# Side-chain substitutions in a nanobody against glutaredoxin

The target is a glutaredoxin from Gammaproteobacteria: MNEVVIFTTRWCPFCIRAKALLDRKAVVYQEVAVDGDAAMRQEMAEAAGATSVPQIWIGGQHIGGCDQLYGLERSGGLDPLLAC

The starting nanobody, numbered sequentially along its chain, is: QVQLVESGGGSVQAGGSLRLSCAASGNDAILWNMGWFRQGPGKEREGVASIRRIRGTTYYTDSVKGRFTISQDNAKNTIYLQMNSLKPEDTAMYFCAGVFFSRKLGVDPSDYSYWGRGTQVTVSS

This is the structural model for those sequences.
Amino acid sequence: MNEVVIFTTRWCPFCIRAKALLDRKAVVYQEVAVDGDAAMRQEMAEAAGATSVPQIWIGGQHIGGCDQLYGLERSGGLDPLLAC
Amino acid sequence: QVQLVESGGGSVQAGGSLRLSCAASGNDAILWNMGWFRQGPGKEREGVASIRRIRGTTYYTDSVKGRFTISQDNAKNTIYLQMNSLKPEDTAMYFCAGVFFSRKLGVDPSDYSYWGRGTQVTVSS
Repeated sequence: MNEVVIFTTRWCPFCIRAKALLDRKAVVYQEVAVDGDAAMRQEMAEAAGATSVPQIWIGGQHIGGCDQLYGLERSGGLDPLLAC
Repeated sequence: QVQLVESGGGSVQAGGSLRLSCAASGNDAILWNMGWFRQGPGKEREGVASIRRIRGTTYYTDSVKGRFTISQDNAKNTIYLQMNSLKPEDTAMYFCAGVFFSRKLGVDPSDYSYWGRGTQVTVSS
């Protein structure tokens, strides 16, 4: 199973929605809260090319945010990526 | 799946230099932290140097500071270890290690998920 990392803040409805999909698939993921950690949030933004949360990596591949994660699910691409 | 392959090991006389390379292959994943570890005869594996690849921050153990330099290829999952002023005590199997994410940078082996098979460095007196 590929490693999953999701960057979040506590006041983030899209973060909650993204985690709900991962939870439904019984994915073990690492949640990285960036509340009050400007250095970590900036490093996330540099790696993602975007400042918003959530930002999700699966197996080291940048997926994007909530919409991109759900898009992968709709296209049937998410399960194979998680299983690799 | 990420695989790490070390190269550049060999034999050299004390005072000499070697340059190790470690390339990550597999998918297009970027490992945020990568580092070098070593295991000498009859010793436990110990950290040598590590790099946080997003911003290029480095960490060195005291025994190699000023003699070894960790660096990276800007565009690739590849790191290097330039080893100068080598001593017989540097003789070891050198391992490349990496992890997609760890909040802090260091040389604790438990923070690393991917490991190479190692390359031997032998320093004769």

All complexes described here are computer models, and every binding outcome is a prediction drawn from them, not a measurement.

Mutant 1. Glycine goes in place of the binder's Phe100, a CDR3 residue that rests against the target's Glu3, Val5, Trp57 and Gly60. This variant is predicted to bind about as strongly as the starting nanobody, which remains the working design. Gly100 gives up the ring's contacts but makes a backbone hydrogen bond to Glu3, while the binder's Ile30 bonds to target Gly60 and its Ile54 meets target Ala47. These gains may offset the lost packing.

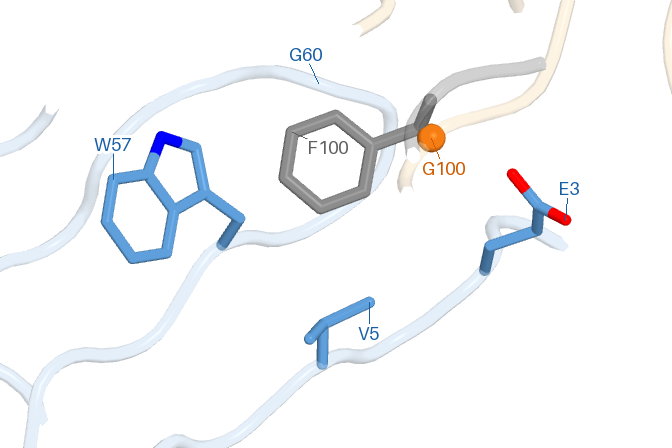
Glycine in place of Phe100 near Glu3, Val5, Trp57 and Gly60, with the old side chain in gray, the new residue in orange and the target's residues in blue. Only one of the repeated predictions is pictured each time, with dashes for its possible hydrogen bonds; the description keeps to bonds found in a majority of the models.

Mutant 2. Next comes glutamine in place of Phe101, whose ring lies among the target's strand residues Val5, Phe7, Gln30 and Val32 and the helix residue Met40. Introduced into this binder, glutamine is predicted to impair binding severely and is not kept. No reliable bound arrangement emerges. A flexible, polar amide is presumably a poor match for this largely hydrophobic patch.

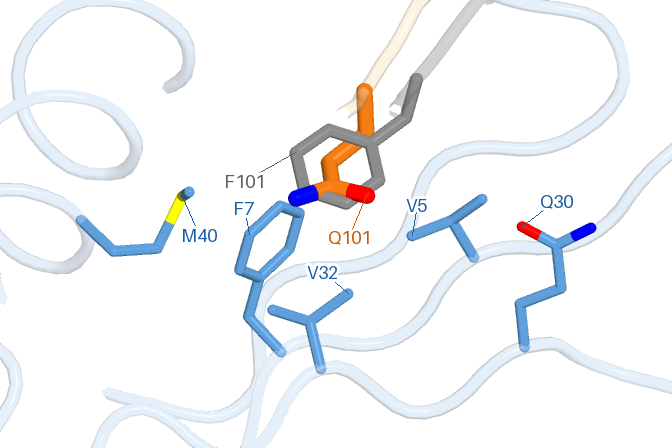
Glutamine in place of Phe101, with target Val5, Phe7, Gln30, Val32 and Met40.

Mutant 3. Tyrosine in place of Phe101 adds a hydroxyl to the ring that contacts the same patch. Against the target, this form is predicted to perform far worse than the working design, and the model cannot place it with confidence. The patch may lack either room or a hydrogen-bonding partner for the hydroxyl, so phenylalanine stays.

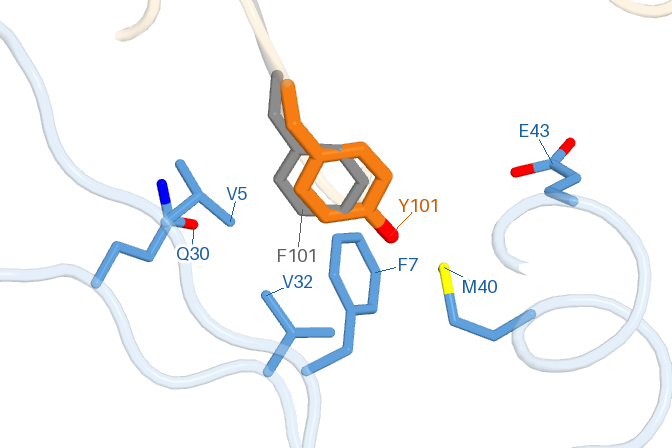
Tyrosine in place of Phe101, with target Val5, Phe7, Gln30, Val32, Met40 and Glu43.

Mutant 4. Leucine in place of Phe101 offers the patch around target Val5 and Phe7 a branched aliphatic side chain. Taken on its own, it appears to disfavor binding strongly in the prediction and is set aside. The binder's position on the target becomes uncertain. Hydrophobicity alone seems insufficient here, and the flat shape of the ring may matter too.

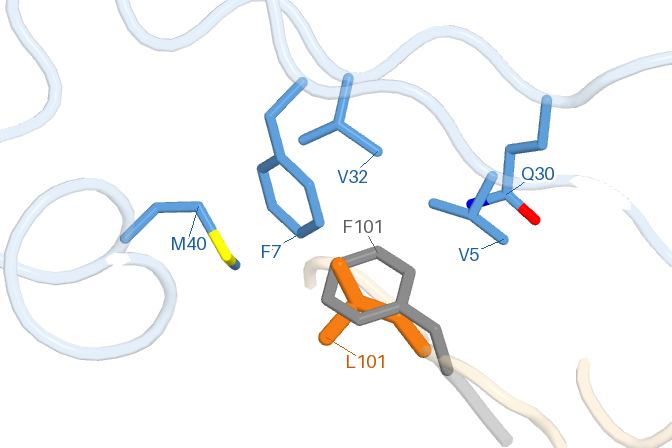
Leucine in place of Phe101, with target Val5, Phe7, Gln30, Val32 and Met40.

Mutant 5. Valine in place of Phe101 shortens the side chain that spans target Val5, Phe7, Gln30, Val32 and Met40. Predicted recognition of the target is poorer than in the working design, and again no dependable complex forms. Valine probably cannot fill the ring's space, though nothing explains why it costs less than leucine. Phe101 is retained.

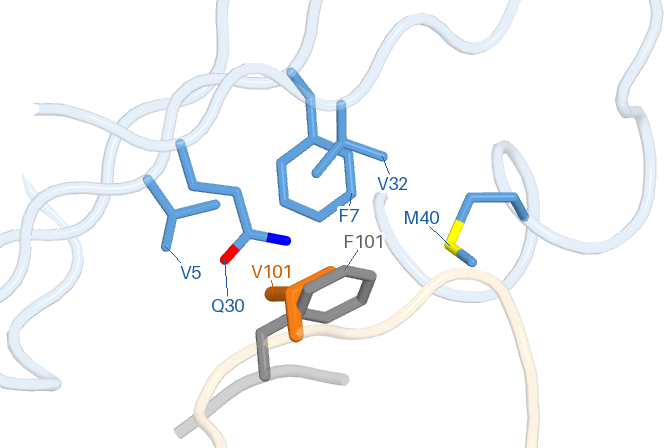
Valine in place of Phe101, with target Val5, Phe7, Gln30, Val32 and Met40.

Mutant 6. In CDR2, glutamate goes in place of Arg55, which lies against and hydrogen-bonds to the target's Gln42 and forms a salt bridge with Glu46. This variant is expected to bind far less strongly and is dropped. Its docking is unresolved, but charge offers a likely reason: the substitution removes an ion pair and brings a negative group toward a helix that already carries Glu43 and Glu46.

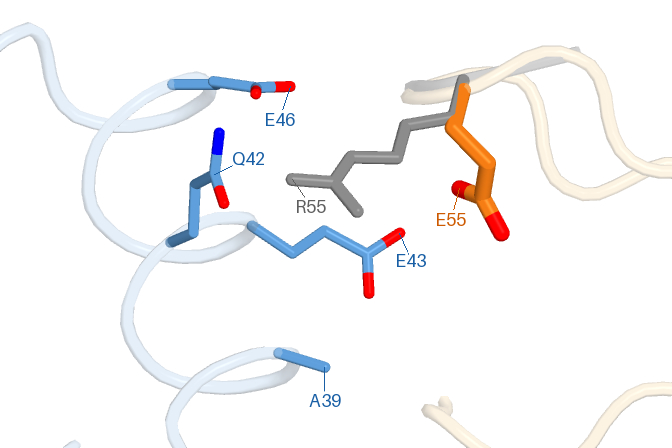
Glutamate in place of Arg55, overlaid on the working design's pose, with target Ala39, Gln42, Glu43 and Glu46.

Mutant 7. Methionine goes in place of Arg103, a CDR3 residue that forms a salt bridge with the target's Asp37, hydrogen-bonds to the backbone of Ala33 and touches Met40. The substitution is predicted to impair binding greatly, so arginine stays. The model finds no convincing complex. Methionine is long and flexible like arginine, but it can supply neither the charge nor the hydrogen-bond donor.

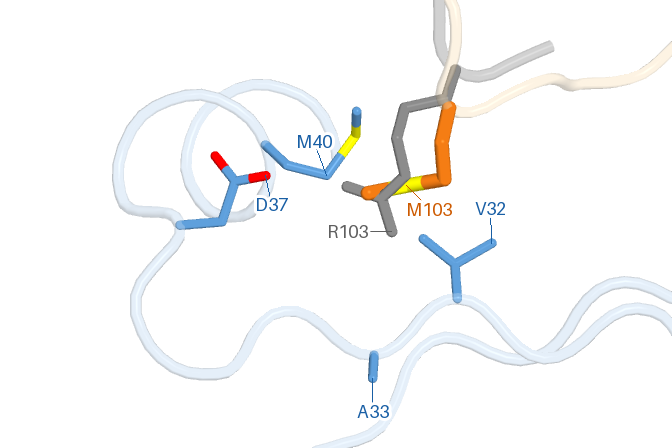
Methionine in place of Arg103, with target Val32, Ala33, Asp37 and Met40.

Mutant 8. Leucine in place of Phe100 replaces the ring that sits against target Glu3, Val5, Trp57 and Gly60. This form is predicted to perform better than the working design and takes over that role. Leu100 makes the backbone hydrogen bond to Glu3 seen with glycine, yet also packs against Glu3, Val4, Val5 and Trp57. Having both the bond and the packing is the likely advantage. Elsewhere, the binder's Gln1, Ile54 and Tyr114 gain contact with target Cys84, Ala47 and Glu3, respectively, while Arg55 loses its packing on Gln42 and Arg103 its packing on Met40.

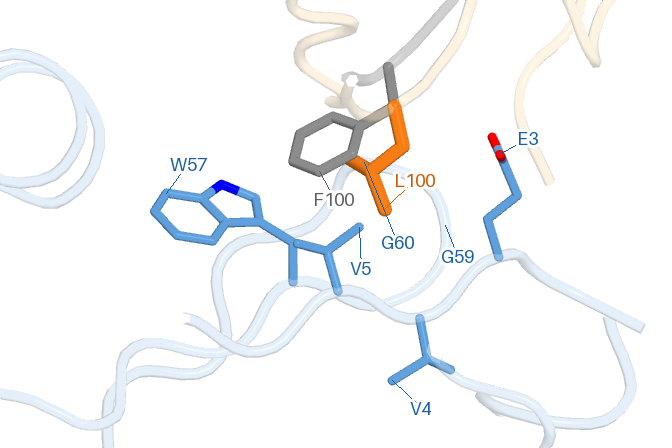
Leucine in place of Phe100, with target Glu3, Val4, Val5, Trp57, Gly59 and Gly60.

Mutant 9. In CDR1, valine goes in place of Ile30, whose backbone hydrogen-bonds to the backbone of Gly60 in a target loop. Taken on its own, the substitution appears neutral for predicted binding and is not carried forward. The bond survives, as expected of a contact that does not use the side chain. The binder's Tyr114 gains a hydrogen bond to target Glu3, and its Gln1 leaves Cys84.

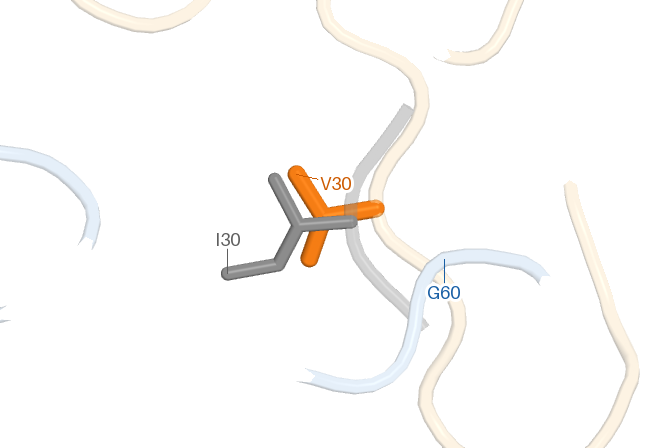
Valine in place of Ile30, with target Gly60.

Mutant 10. Methionine in place of Arg103 is tried again, now alongside Leu100. In this background the arginine bonds to target Ala33 and Asp37 without packing against Met40. Predicted recognition is far poorer than in the working design, with no trustworthy bound position. The repeated result suggests that the polar contacts are what make Arg103 valuable, and it is kept.

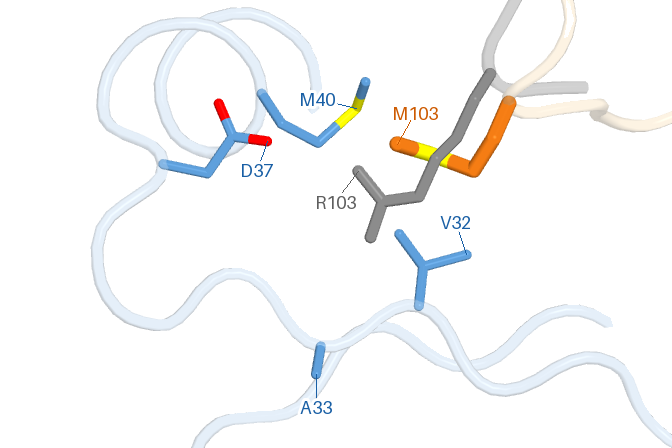
Methionine in place of Arg103 in the Leu100 background, with target Val32, Ala33, Asp37 and Met40.

Mutant 11. Lysine goes in place of Arg52, the CDR2 residue that forms a salt bridge with Glu43 on the target's helix. This variant is predicted to bind less strongly and is not adopted. Lys52 holds no lasting contact with the target, and small gains at the binder's Arg55, Arg103 and Tyr114 do not compensate. Since the charge is unchanged, the bridge seems to need arginine's longer reach or its broad guanidinium group.

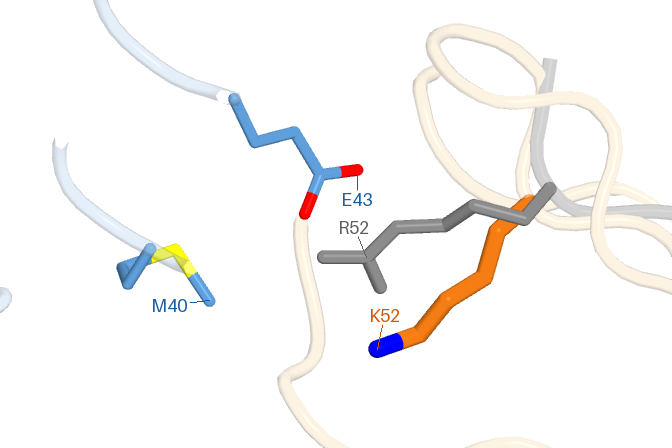
Lysine in place of Arg52, with target Met40 and Glu43.

Mutant 12. Leucine in place of Arg52 puts a nonpolar side chain opposite target Glu43, the arginine's ionic partner. Introduced into this binder, it is predicted to impair binding severely, and no well-defined complex results. Leucine lacks both the reach and the charge, which may be why it fares worse than lysine. The working design keeps Arg52.

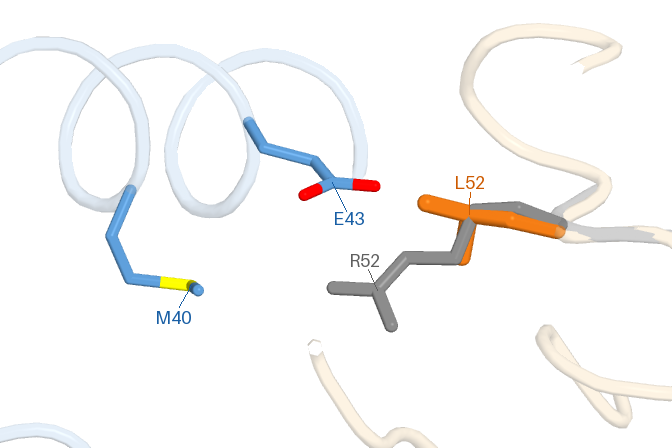
Leucine in place of Arg52, overlaid on the working design's pose, with target Met40 and Glu43.

Mutant 13. Histidine goes in place of Phe101, which now packs against target Val5, Phe7, Val32 and Met40 and hydrogen-bonds through its backbone to Gln30. This form is predicted to perform worse than the working design and is passed over. His101 keeps all those contacts, although the binder's Leu100 slips off target Val4 and Arg52, Arg103 and Tyr114 make small gains. A flat ring with no projecting hydroxyl seems to preserve the fit, but the smaller, more polar imidazole probably suits the hydrophobic patch less well.

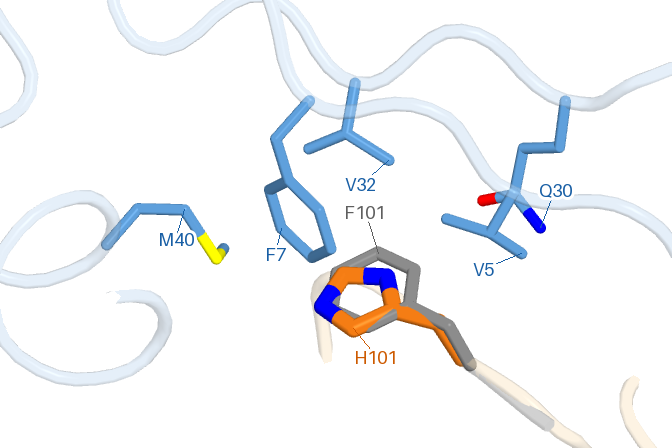
Histidine in place of Phe101, with target Val5, Phe7, Gln30, Val32 and Met40.

Mutant 14. Phenylalanine in place of Ile30 enlarges a residue that holds target Gly60 only through its backbone. Taken on its own, it appears to favor binding in the prediction, and it joins Leu100 in the working design. The backbone bond persists, and the ring makes no steady target contact. The binder's Ile54 gains packing against target Glu46 and Tyr114 a hydrogen bond to Glu3, while Arg55 stops packing against Glu43. The benefit may be indirect, through the way the loops settle.

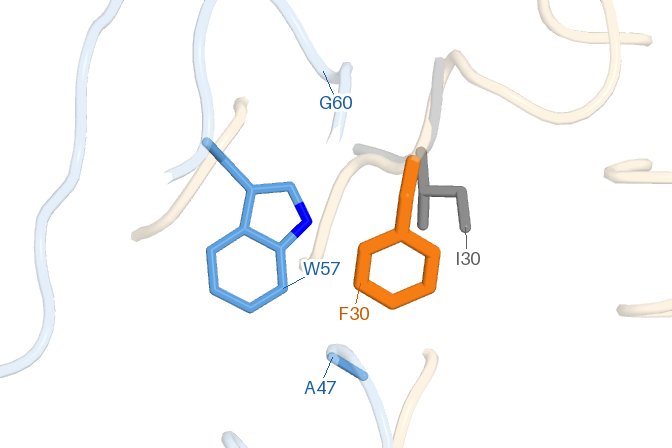
Phenylalanine in place of Ile30, with target Ala47, Trp57 and Gly60.

Mutant 15. Phenylalanine goes in place of Leu31, a CDR1 residue with no persistent target contact. Predicted recognition is greatly improved over the working design, and the substitution is carried forward. Phe31 only grazes target Gly59 and Gly60, too little to explain so large a gain. The binder's Arg55 regains its packing against Glu43, Ser113 packs against Glu3, and Tyr114 shifts its hydrogen bond to the backbone of Glu3. The ring may help by supporting the neighboring loops.

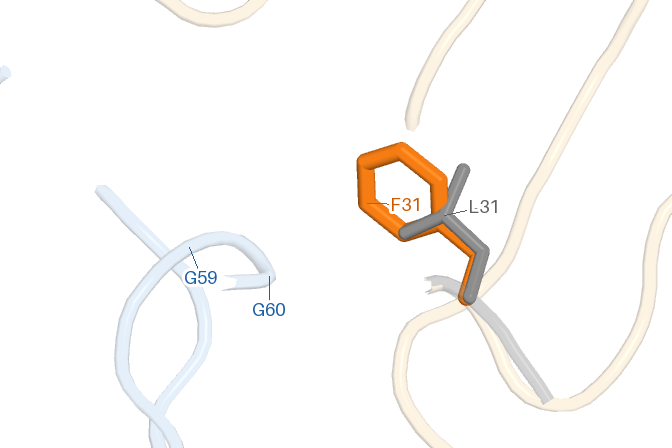
Phenylalanine in place of Leu31, with target Gly59 and Gly60.

Mutant 16. Valine goes in place of Leu100, which bonds through its backbone to target Glu3 and packs against Glu3, Val4, Val5 and Trp57. This variant is expected to bind about as strongly, and the working design keeps leucine. Val100 retains the bond and most of the packing, trading Val4 for Gly59 and Gly60. Either compact, branched side chain seems to fit.

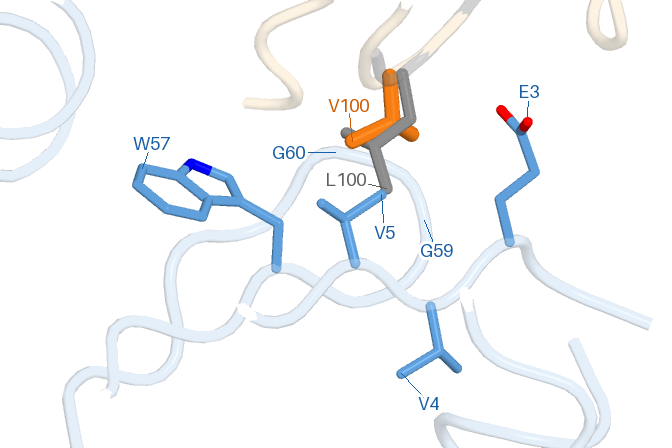
Valine in place of Leu100, with target Glu3, Val4, Val5, Trp57, Gly59 and Gly60.

Mutant 17. Methionine in place of Leu100 brings a longer, unbranched chain to the same site at target Glu3, Val4, Val5 and Trp57. It is predicted to impair binding greatly and is discarded. Met100 touches only Glu3, Gly59 and Gly60, and the backbone bond is gone. The binder's Trp32 also loses a hydrogen bond to target Glu43, while Arg55 pairs with Glu46. Phenylalanine at position 100 keeps the packing on Val5 and Trp57, and glycine the backbone bond; methionine keeps neither, which probably explains the cost.

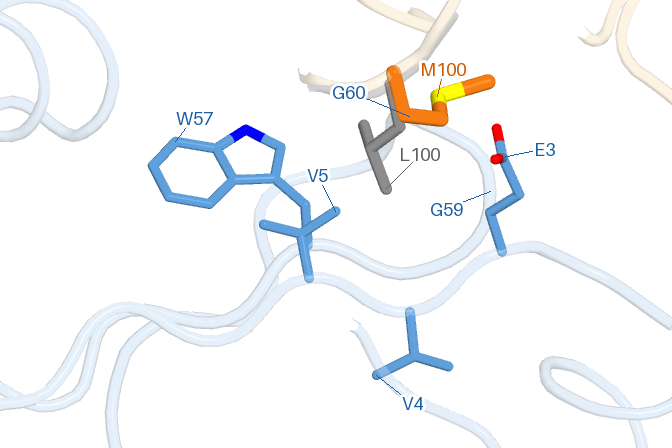
Methionine in place of Leu100, with target Glu3, Val4, Val5, Trp57, Gly59 and Gly60.

Mutant 18. Isoleucine goes in place of Trp32, the CDR1 residue that packs against target Phe7, Ala47 and Trp57 and hydrogen-bonds to Glu43. This form is predicted to perform far worse than the working design and is not kept. Ile32 merely brushes Glu43. The binder's Leu100 loses target Val4 and Phe101 its bond to Gln30, despite some new packing by Phe30, Phe101 and Tyr114. Isoleucine seems too small to span the target's strands and helix, and its side chain cannot donate a hydrogen bond.

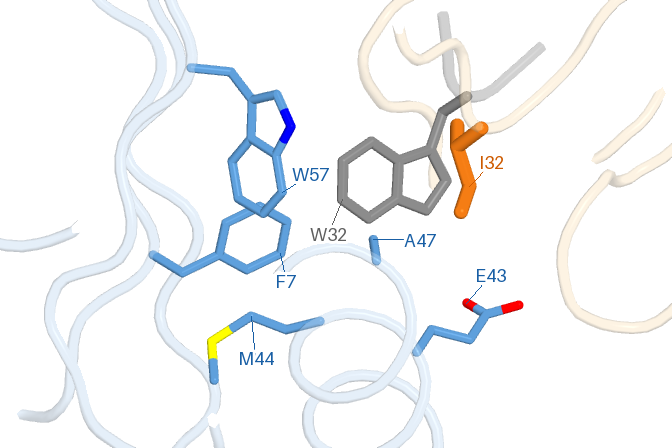
Isoleucine in place of Trp32, with target Phe7, Glu43, Met44, Ala47 and Trp57.

Mutant 19. Valine in place of Ile54 trims one carbon from a CDR2 side chain lying along the target's helix at Glu43, Glu46 and Ala47. Taken on its own, it appears to disfavor binding strongly in the prediction, so isoleucine stays. Val54 reaches only Glu43. The binder's Trp32 loses its bond to Glu43 and Ser113 its packing against Glu3, while Arg55 pairs with Glu46. The extra carbon probably helps seat CDR2 on the helix.

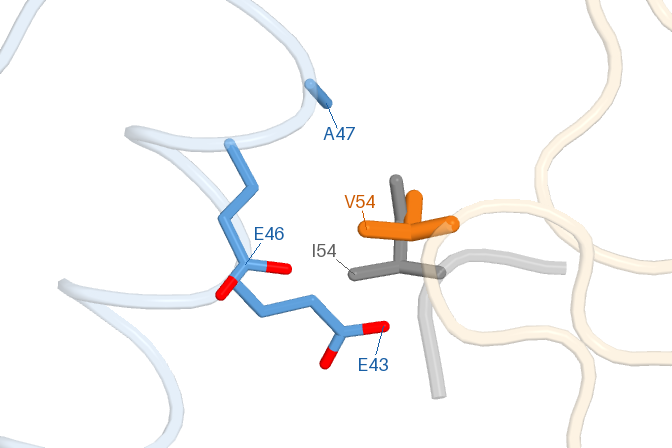
Valine in place of Ile54, with target Glu43, Glu46 and Ala47.

The best design overall is mutant 15, which carries phenylalanine in place of Ile30, phenylalanine in place of Leu31 and leucine in place of Phe100. Its interface is modeled with confidence, and it is predicted to bind far better than the starting nanobody.

Its sequence is: QVQLVESGGGSVQAGGSLRLSCAASGNDAFFWNMGWFRQGPGKEREGVASIRRIRGTTYYTDSVKGRFTISQDNAKNTIYLQMNSLKPEDTAMYFCAGVLFSRKLGVDPSDYSYWGRGTQVTVSS

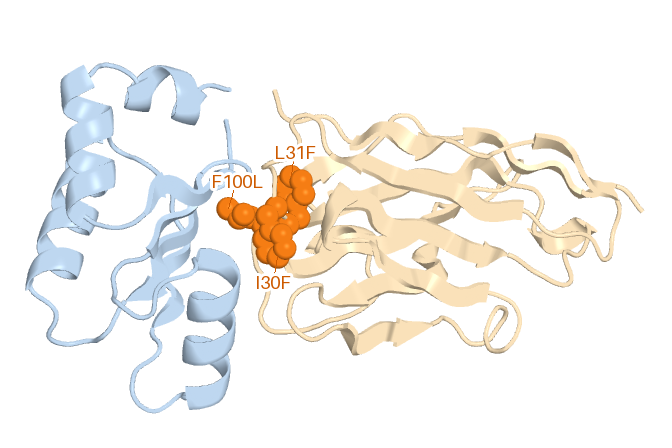
The whole final complex, with the target in pale blue, the binder in pale orange and the side chains that differ from the start as orange spheres.

The predictions favor a binder that covers this target's hydrophobic strand surface with closely fitted side chains. Binder position 101 prefers phenylalanine against target Val5, Phe7, Val32 and Met40, and every replacement tried does worse. Position 32 favors tryptophan, which covers target Phe7, Ala47 and Trp57 while bonding to Glu43. Position 100 does best with leucine or valine, which pack against target Val5 and Trp57 and allow a backbone bond to Glu3. Position 54 needs isoleucine's full length along the helix.

Around that core, the predictions favor arginines facing the target's acidic residues: Arg52 and Arg55 at Glu43, and Arg103 at Asp37 and the backbone of Ala33. The binder's Ser113 and Tyr114 add hydrogen bonds to target Glu3, though neither is varied here. Phenylalanine is favored at positions 30 and 31, apparently for indirect reasons. The models argue against a negative charge at 55, lysine or leucine at 52, methionine at 100 or 103, and shrinking the side chain at 32 or 54.